# Design review: a helical minibinder against a Chthonomonas PilZ domain

The binder covered a face of β-strands on a PilZ domain from Chthonomonas, along with an adjoining loop. This surface mixed exposed leucine, valine and proline side chains with threonines, an asparagine and several charged residues.

Target sequence: MGKSRSTPTCFVERRASARLKLTFPVEIAFRETEDWTVTNGVEIGAGGLRFLYPHEIAPTTSMKVRFILPTPSGNASFQFRATVLRCQQLLTLTDTLFEIAAKFDISSIEEALRLEQTLIYQLTTTQ

Starting binder, 65 residues: SILERYRGQFLDLLARTPNDRRSRRIALAAIQVQIRRDEGMTRAEQRRLLRENPDEFYRWVDEAQ

The predicted pose of the binder on its target:
């Protein structure tokens, strides 16, 4: 069985934002505390990311995420609030891990554009 | 081997990962997710790949120390 996915029922699929199946360090924090936990993202797009976490995180949970992506002028840092959409347990060699899908809650058009431009750059340089 | 195509990417990721066992194992799991998706594997196929190559992943983790 090859890769196969049903088209989403969402009617606004006309222009897909840049999406990367990329492994990269991600830091998350659940409250307004400064207790950042380092983990790994496995996919990122303009609207959100998927990352690994050693515990379940309930859908609708709010958190902060931050990460660094390379650009032509150096590393770009991003920090957003995000909301968990889904949590799915993964098969791993030794550890119980969960894959968390989360959407970014971005209110700044400038930050949204900056993220999108960085993702487009990543797509053109990871061929 | 399929796994060899991802070794360089894994080592680059480990260089950017905190140097503790848990963080490095999560990074390895992230590469496994990427392999599954890039190669279009089912979960059963990936479990078989992992069973058939148990030393490969442990060797990568050890090399990163």
């Amino acid at each position: 069985m090859g890769k196969s996915r049903s088209t989403p029922t969402c009617f606004v699929e006309r222009r897909a934002s840049a999406r990367l199946k990329l492994t990269f360090p991600v830091e998350i924090a659940f409250r307004e505390t400064e207790d950042w936990t380092v983990t790994n993202g496995v996919e990122i797009g303009a609207g959100g990311l998927r990352f690994l976490y050693p515990h379940e995180i309930a859908p609708t949970t709010s958190m902060k995420v931050r990460f660094i992506l390379p650009t032509p002028s150096g590393n770009a840092s991003f920090q957003f609030r995000a909301t968990v959409l889904r949590c799915q347990q993964l098969l791993t060699l030794t550890d119980t891990l969960f894959e968390i899908a989360a959407k970014f809650d971005i209110s700044s058009i400038e930050e949204a554009l900056r993220l999108e431009q960085t993702l487009i750059y990543q797509l053109t340089t990871t061929q | 081997s399929i796994l060899e195509r991802y070794r360089g990417q894994f080592l680059d990721l480990l260089a950017r990962t905190p140097n503790d066992r848990r963080s490095r194992r999560i990074a390895l799991a992230a590469i496994q997710v990427q392999i599954r998706r890039d190669e279009g594997m089912t979960r059963a196929e990936q479990r078989r790949l992992l069973r058939e190559n148990p030393d490969e992943f442990y060797r990568w983790v050890d090399e990163a120390q």

The binder's second helix lay across the strands, its first helix reached target Thr23 and Pro25, and its third met target Leu93 in the loop. All structures and binding effects described here were computed, and only experiments could confirm them. Each candidate was made from and compared with the current lead, initially the starting design.

## 1. Ala30Met

Ala30Met was predicted to weaken binding. In the lead, this second-helix alanine rested against target Thr23 and Asn40. The candidate could not be placed reliably on the target, but methionine may have been too long for a spot where helix and strands ran close together.

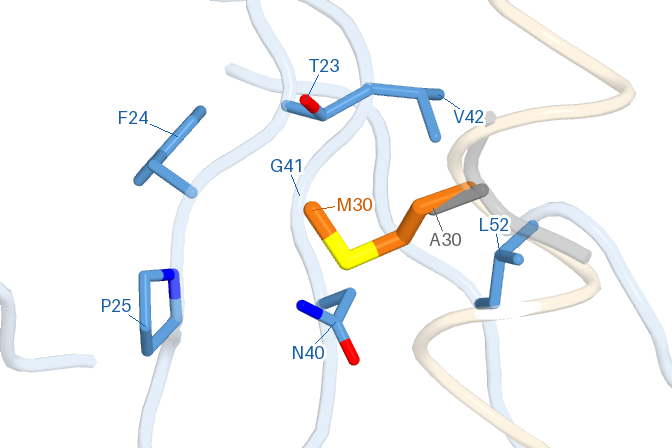
Ala30Met overlaid on the earlier design's pose near target Thr23 and Asn40, with the old side chain gray, the new one orange and target residues blue. Only one of the repeated predictions is pictured each time, with dashes for its possible hydrogen bonds; the text counts only contacts that most of the models share.

## 2. Arg22Ser, Ala30Tyr and Gln32Ile

Combining Arg22Ser, Ala30Tyr and Gln32Ile gave a poorer predicted binder. Binder Arg22 had only grazed target Pro54, and Gln32 had no consistent partner. Crowding by tyrosine at position 30 would fit the methionine result, although simultaneous changes and an uncertain binding geometry left the cause open.

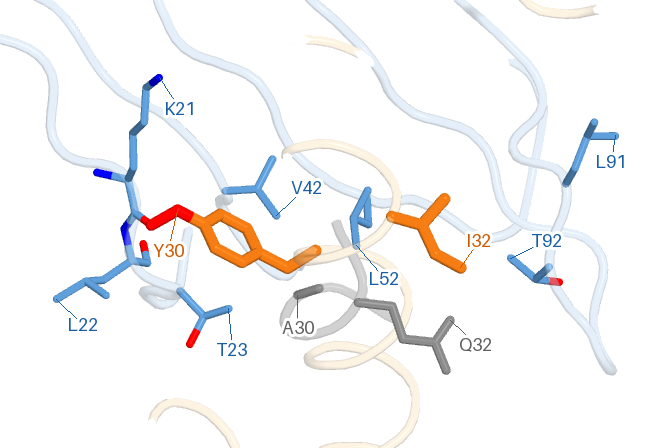
Ala30Tyr and Gln32Ile, with target Thr23, Val42, Leu52 and Thr92.

## 3. Arg47Met

Predicted binding weakened with Arg47Met. This third-helix arginine had only brushed target Leu91, and methionine could not be located with confidence. The change removed a positive charge, but so marginal a contact did not explain the loss.

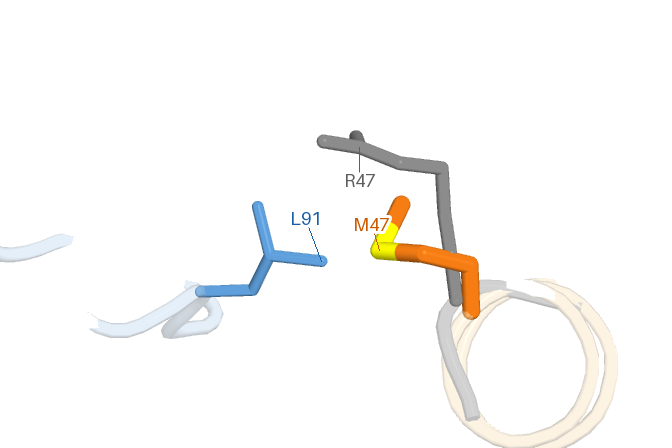
Arg47Met overlaid on the earlier design's pose, beside target Leu91.

## 4. Arg16Leu, Gly40Arg and Arg43Leu

Together, Arg16Leu, Gly40Arg and Arg43Leu left predicted binding about the same and were not kept. Binder Arg16 had leaned on target Pro25, while binder Gly40 had no stable contact and Arg43 skimmed target Gln88 and Leu91. Leucine might replace arginine's hydrocarbon stem against proline, but the model was too uncertain to show this.

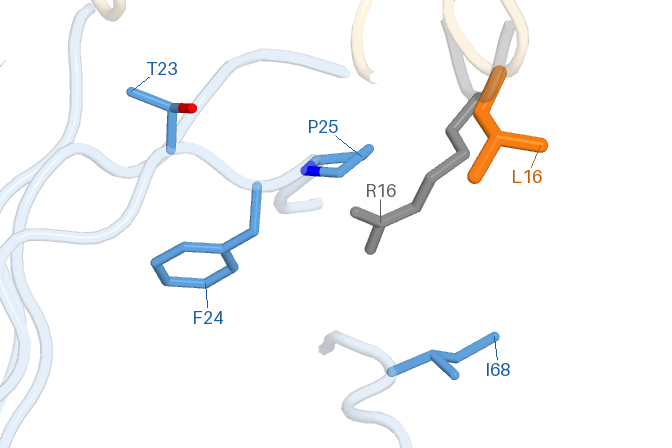
Arg16Leu overlaid on the earlier design's pose, near target Phe24 and Pro25.

## 5. Gln34Leu

The Gln34Leu candidate was a poorer predicted binder. The second-helix glutamine had formed a hydrogen bond with target Thr23. No dependable pose emerged, but leucine's side chain cannot make that bond, which plausibly accounted for the decline.

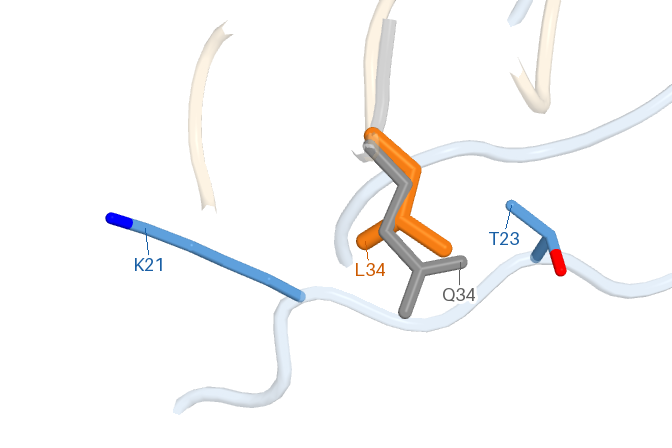
Gln34Leu overlaid on the earlier design's pose, with target Lys21 and Thr23.

## 6. Ile26Asn

Ile26Asn was predicted to weaken binding. Isoleucine had nestled against target Asn40, Leu52 and Leu97. Although its replacement's position was unresolved, a polar amide would probably cover those leucines less well and be costlier to strip of water.

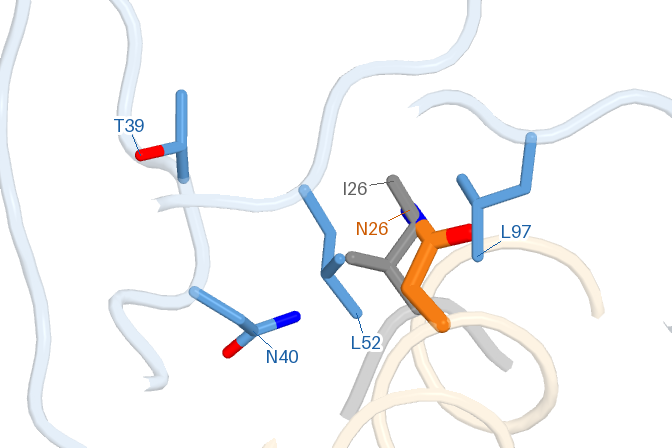
Ile26Asn among target Asn40, Leu52 and Leu97.

## 7. Arg37Tyr

Arg37Tyr made little difference to predicted binding, and the lead stood. Arginine had formed salt bridges with target Glu43 and Glu99 while sitting near the like charge of target Arg50. Losing attraction and repulsion together may have balanced out, though tyrosine's own contacts could not be established.

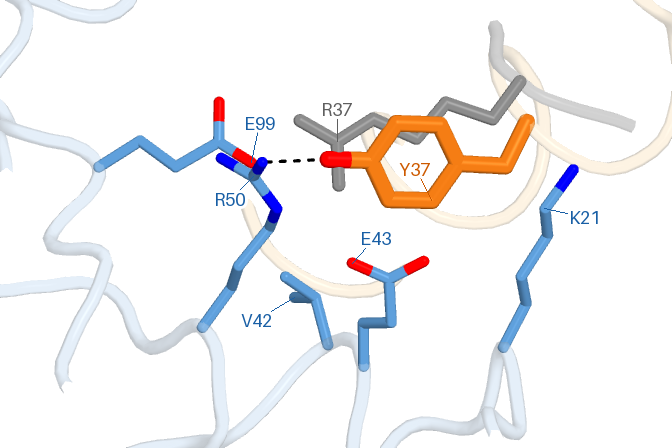
Arg37Tyr, with target Glu43, Arg50 and Glu99.

## 8. Val33Phe

With Val33Phe, predicted binding was essentially unchanged, so the starting design remained the current lead. Valine had sat against target Val42 and Leu90. Phenylalanine preserved the hydrophobic character suited to that patch, but there was no trustworthy model of how the ring fitted.

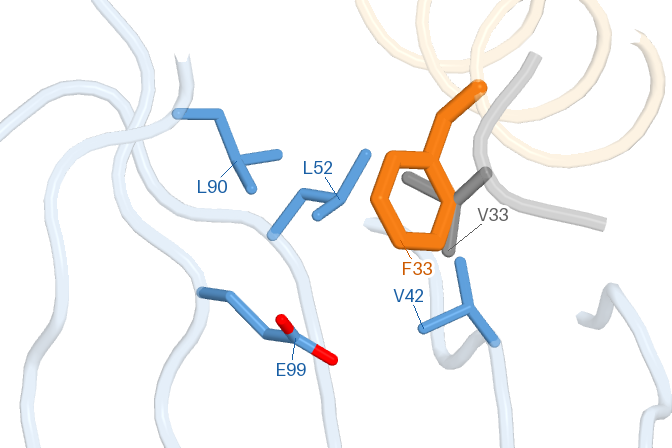
Val33Phe beside target Val42 and Leu90.

## 9. Gln32Glu

Gln32Glu was predicted to strengthen binding, and this candidate became the current lead. Glutamine had made no lasting contact, whereas glutamate lightly touched target Thr92 and Leu93. Elsewhere, binder Phe57 gained contact with target Thr94, and binder Ile26 lost target Leu52. The binder may have settled differently against the loop, since no salt bridge to the target explained the gain.

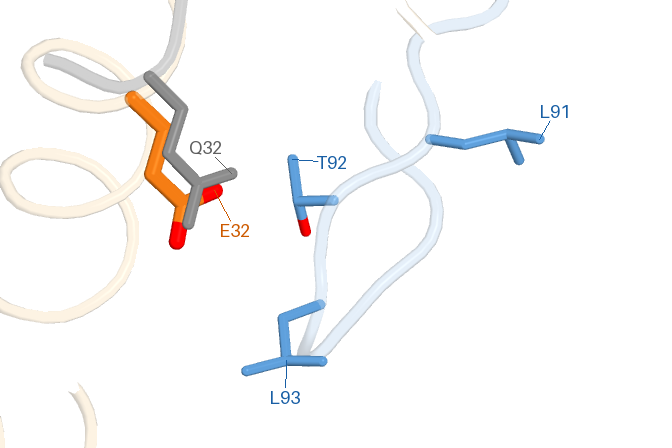
Gln32Glu near target Leu91, Thr92 and Leu93.

## 10. Arg22Lys

Adding Arg22Lys gave a better predicted binder and was carried forward. Lysine kept the positive charge but gave up arginine's glancing contact with target Pro54. Binder Arg36 gained a hydrogen bond to the backbone of target Leu91, binder Arg37 no longer sat near target Arg50, and binder Val33 lost target Val42. The benefit was therefore probably indirect.

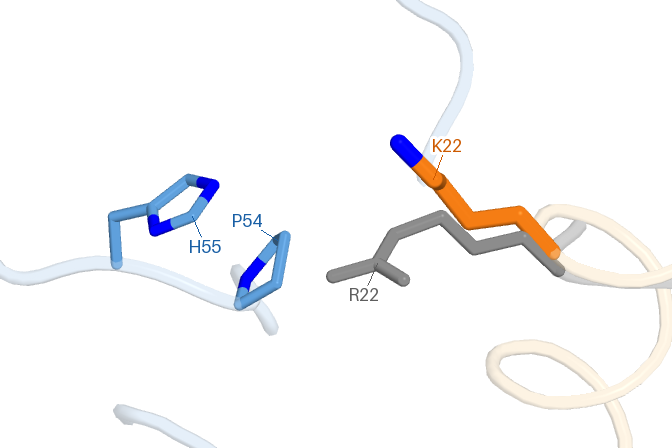
Arg22Lys, with target Pro54 and His55.

## 11. Arg37Gln

Arg37Gln weakened predicted binding and was set aside. Arginine's salt bridge with target Glu99 gave way to glutamine resting against target Lys21. Binder Leu13 gained target Asn40, but binder Arg36 lost its bond to target Leu91, and binder Gln46 lost target Leu93. In this setting, the new packing apparently did not repay those losses.

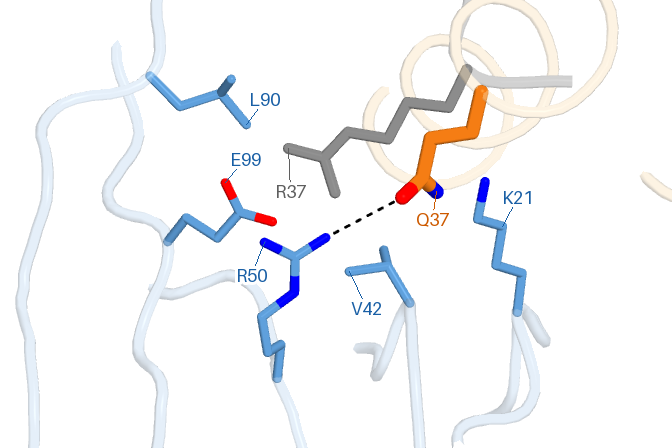
Arg37Gln near target Lys21, Arg50 and Glu99.

## 12. Arg37Gln, Pro54Ala and Tyr58Leu

Together, Arg37Gln, Pro54Ala and Tyr58Leu strengthened predicted binding, and all three entered the current lead. Gln37 again traded the salt bridge with target Glu99 for contact with Lys21, but now also hydrogen-bonded to target Arg50. On the binder's third helix, Ala54 and Leu58 both met target Leu93, where proline and tyrosine had made no steady contact.

Binder Val33 regained target Val42, and binder Gln34 packed against target Thr23. Meanwhile, binder Ala29 and Glu32 lost packing against the loop, and binder Arg36 approached the like charge of target Arg50.

Because Arg37Gln alone had been unfavorable, the third-helix pair evidently made the difference, perhaps by giving target Leu93 a better hydrophobic seat. Their individual contributions were not separated.

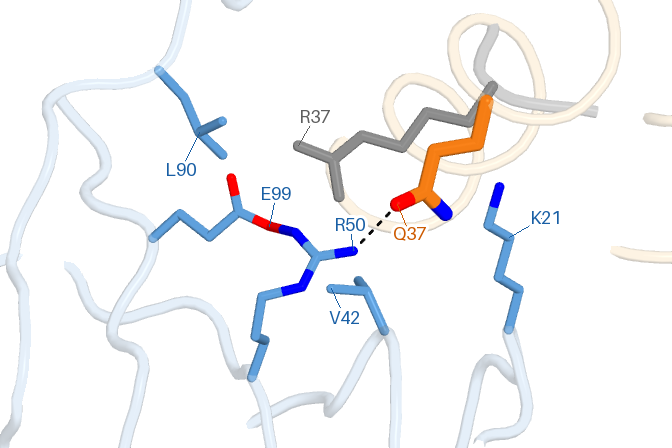
Arg37Gln, with target Lys21, Val42, Arg50 and Glu99.

## 13. Ala54Glu

Ala54Glu produced a poorer predicted binder. Glutamate still touched target Leu93, but binder Leu58 lost that contact while Phe57 gained it. A charged group beside the target leucine probably suited the hydrophobic cluster less well than alanine's methyl group.

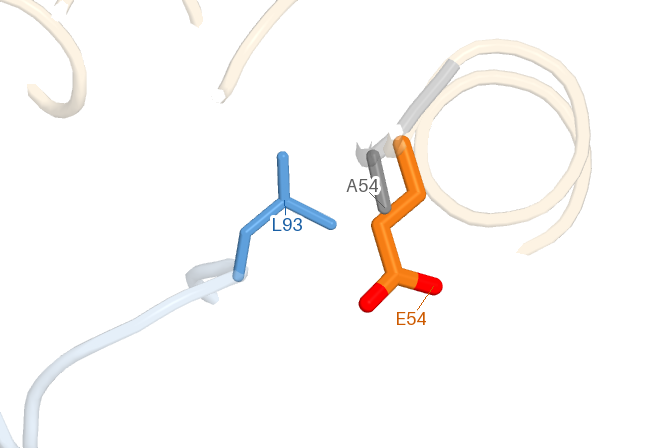
Ala54Glu beside target Leu93.

## 14. Gln9Glu

Predicted binding stayed about level with Gln9Glu, which was not retained. Neither side chain at this first-helix position engaged the target, consistent with a charge added away from the interface.

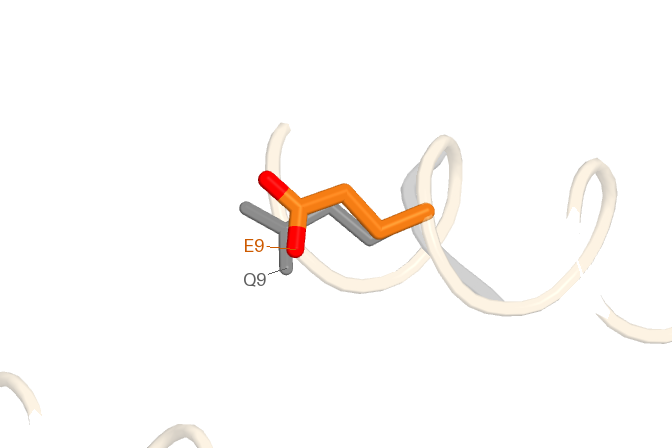
Gln9Glu, with no target residue close enough to be drawn.

## 15. Leu14Val

Leu14Val was predicted to strengthen binding and joined the current lead. Neither leucine nor valine made steady contact with the target, but binder Gln34 regained its hydrogen bond to target Thr23. The smaller first-helix side chain may have adjusted the binder's own packing and so repositioned the second helix.

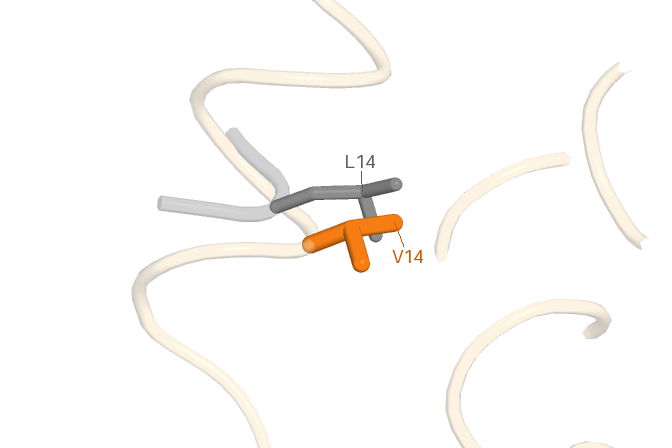
Leu14Val, with no target residue near enough to appear.

## 16. Lys22Arg, Ala27Ile and Arg36Met

The candidate carrying Lys22Arg, Ala27Ile and Arg36Met was a far poorer predicted binder. Arg22 packed against target Pro54, which lysine had only grazed, and Ile27 merely brushed target Asn40, as alanine had. Met36 had no stable partner, losing both arginine's salt bridge with target Glu99 and its proximity to target Arg50.

Binder Leu13 also lost target Asn40 and binder Ile26 lost target Leu97, although binder Gln46 gained a hydrogen bond to the backbone of target Leu91. The missing salt bridge and packing were plausible causes, but no single change could be blamed.

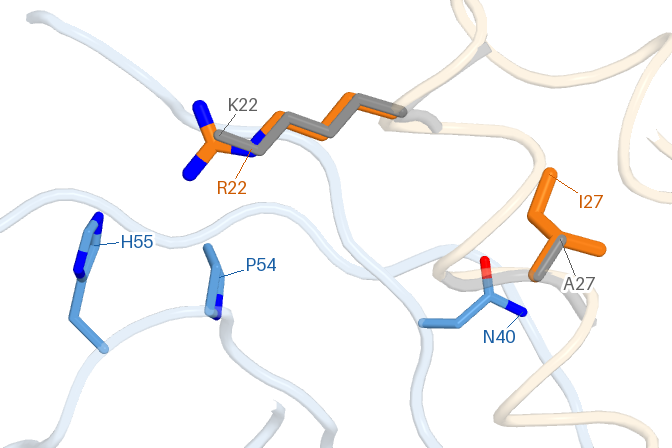
Lys22Arg and Ala27Ile, with target Asn40, Pro54 and His55.

## 17. Ala29Asn

Ala29Asn was predicted to weaken binding sharply. This second-helix alanine had been in light contact with target Leu52, Leu90, Thr92 and Leu97. The candidate had no reliable pose, but a larger, polar side chain was likely a poor match for that leucine-lined space.

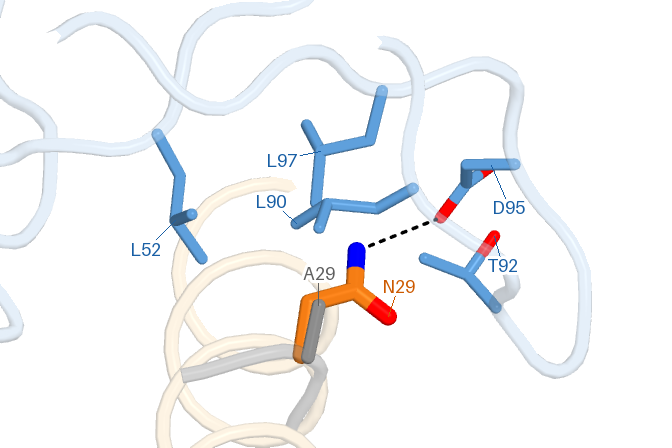
Ala29Asn among target Leu52, Leu90, Thr92 and Leu97.

## The final design

Candidate 15 was the best overall and a far better predicted binder than the start, with a confidently modelled interface. It carried Leu14Val, Arg22Lys, Gln32Glu, Arg37Gln, Pro54Ala and Tyr58Leu.

Final sequence: SILERYRGQFLDLVARTPNDRKSRRIALAAIEVQIRQDEGMTRAEQRRLLRENADEFLRWVDEAQ

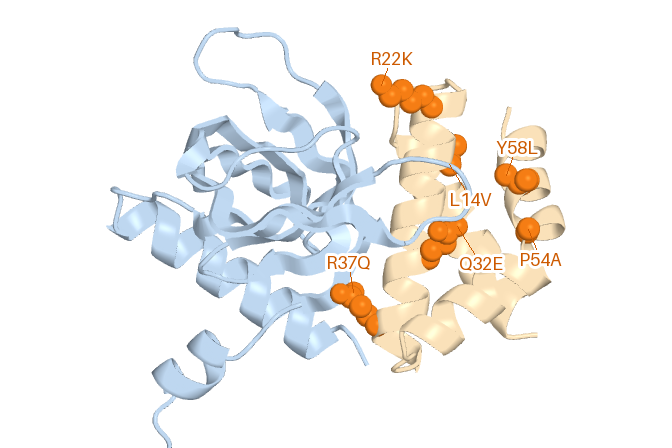
The whole final complex, with the target pale blue, the binder pale orange and side chains that differ from the start as orange spheres.

## What this target wants from a binder

The predictions favored a second helix with a close-fitting nonpolar face: binder Ile26 against target Leu97, a hydrophobic residue at 33 over target Val42 and Leu90, and small alanines at 29 and 30. Polar contacts bordered that face. Binder Gln34 bonded to target Thr23, binder Arg25 to target Thr94 and Asp95, and binder Arg36 to target Glu99. Binder Gln37 reached target Arg50, but was favored only alongside the third-helix changes.

On one flank, binder Leu13, Arg16 and Thr17 covered target Pro25, with binder Pro18 on target Val38. On the other, nonpolar binder Ala54, Phe57 and Leu58 gathered around target Leu93, with binder Leu50 on target Leu91 and Thr92. Binder Val14, Lys22 and Glu32 were favored despite little direct contact.

The predictions argued against bulk at binder position 30, asparagine at 26 or 29, leucine at 34, methionine at 47 and negative charge at 54. Overall, they favored small residues where the helix ran closest, hydrophobic cover for the target's leucines, and polar partners around the rim.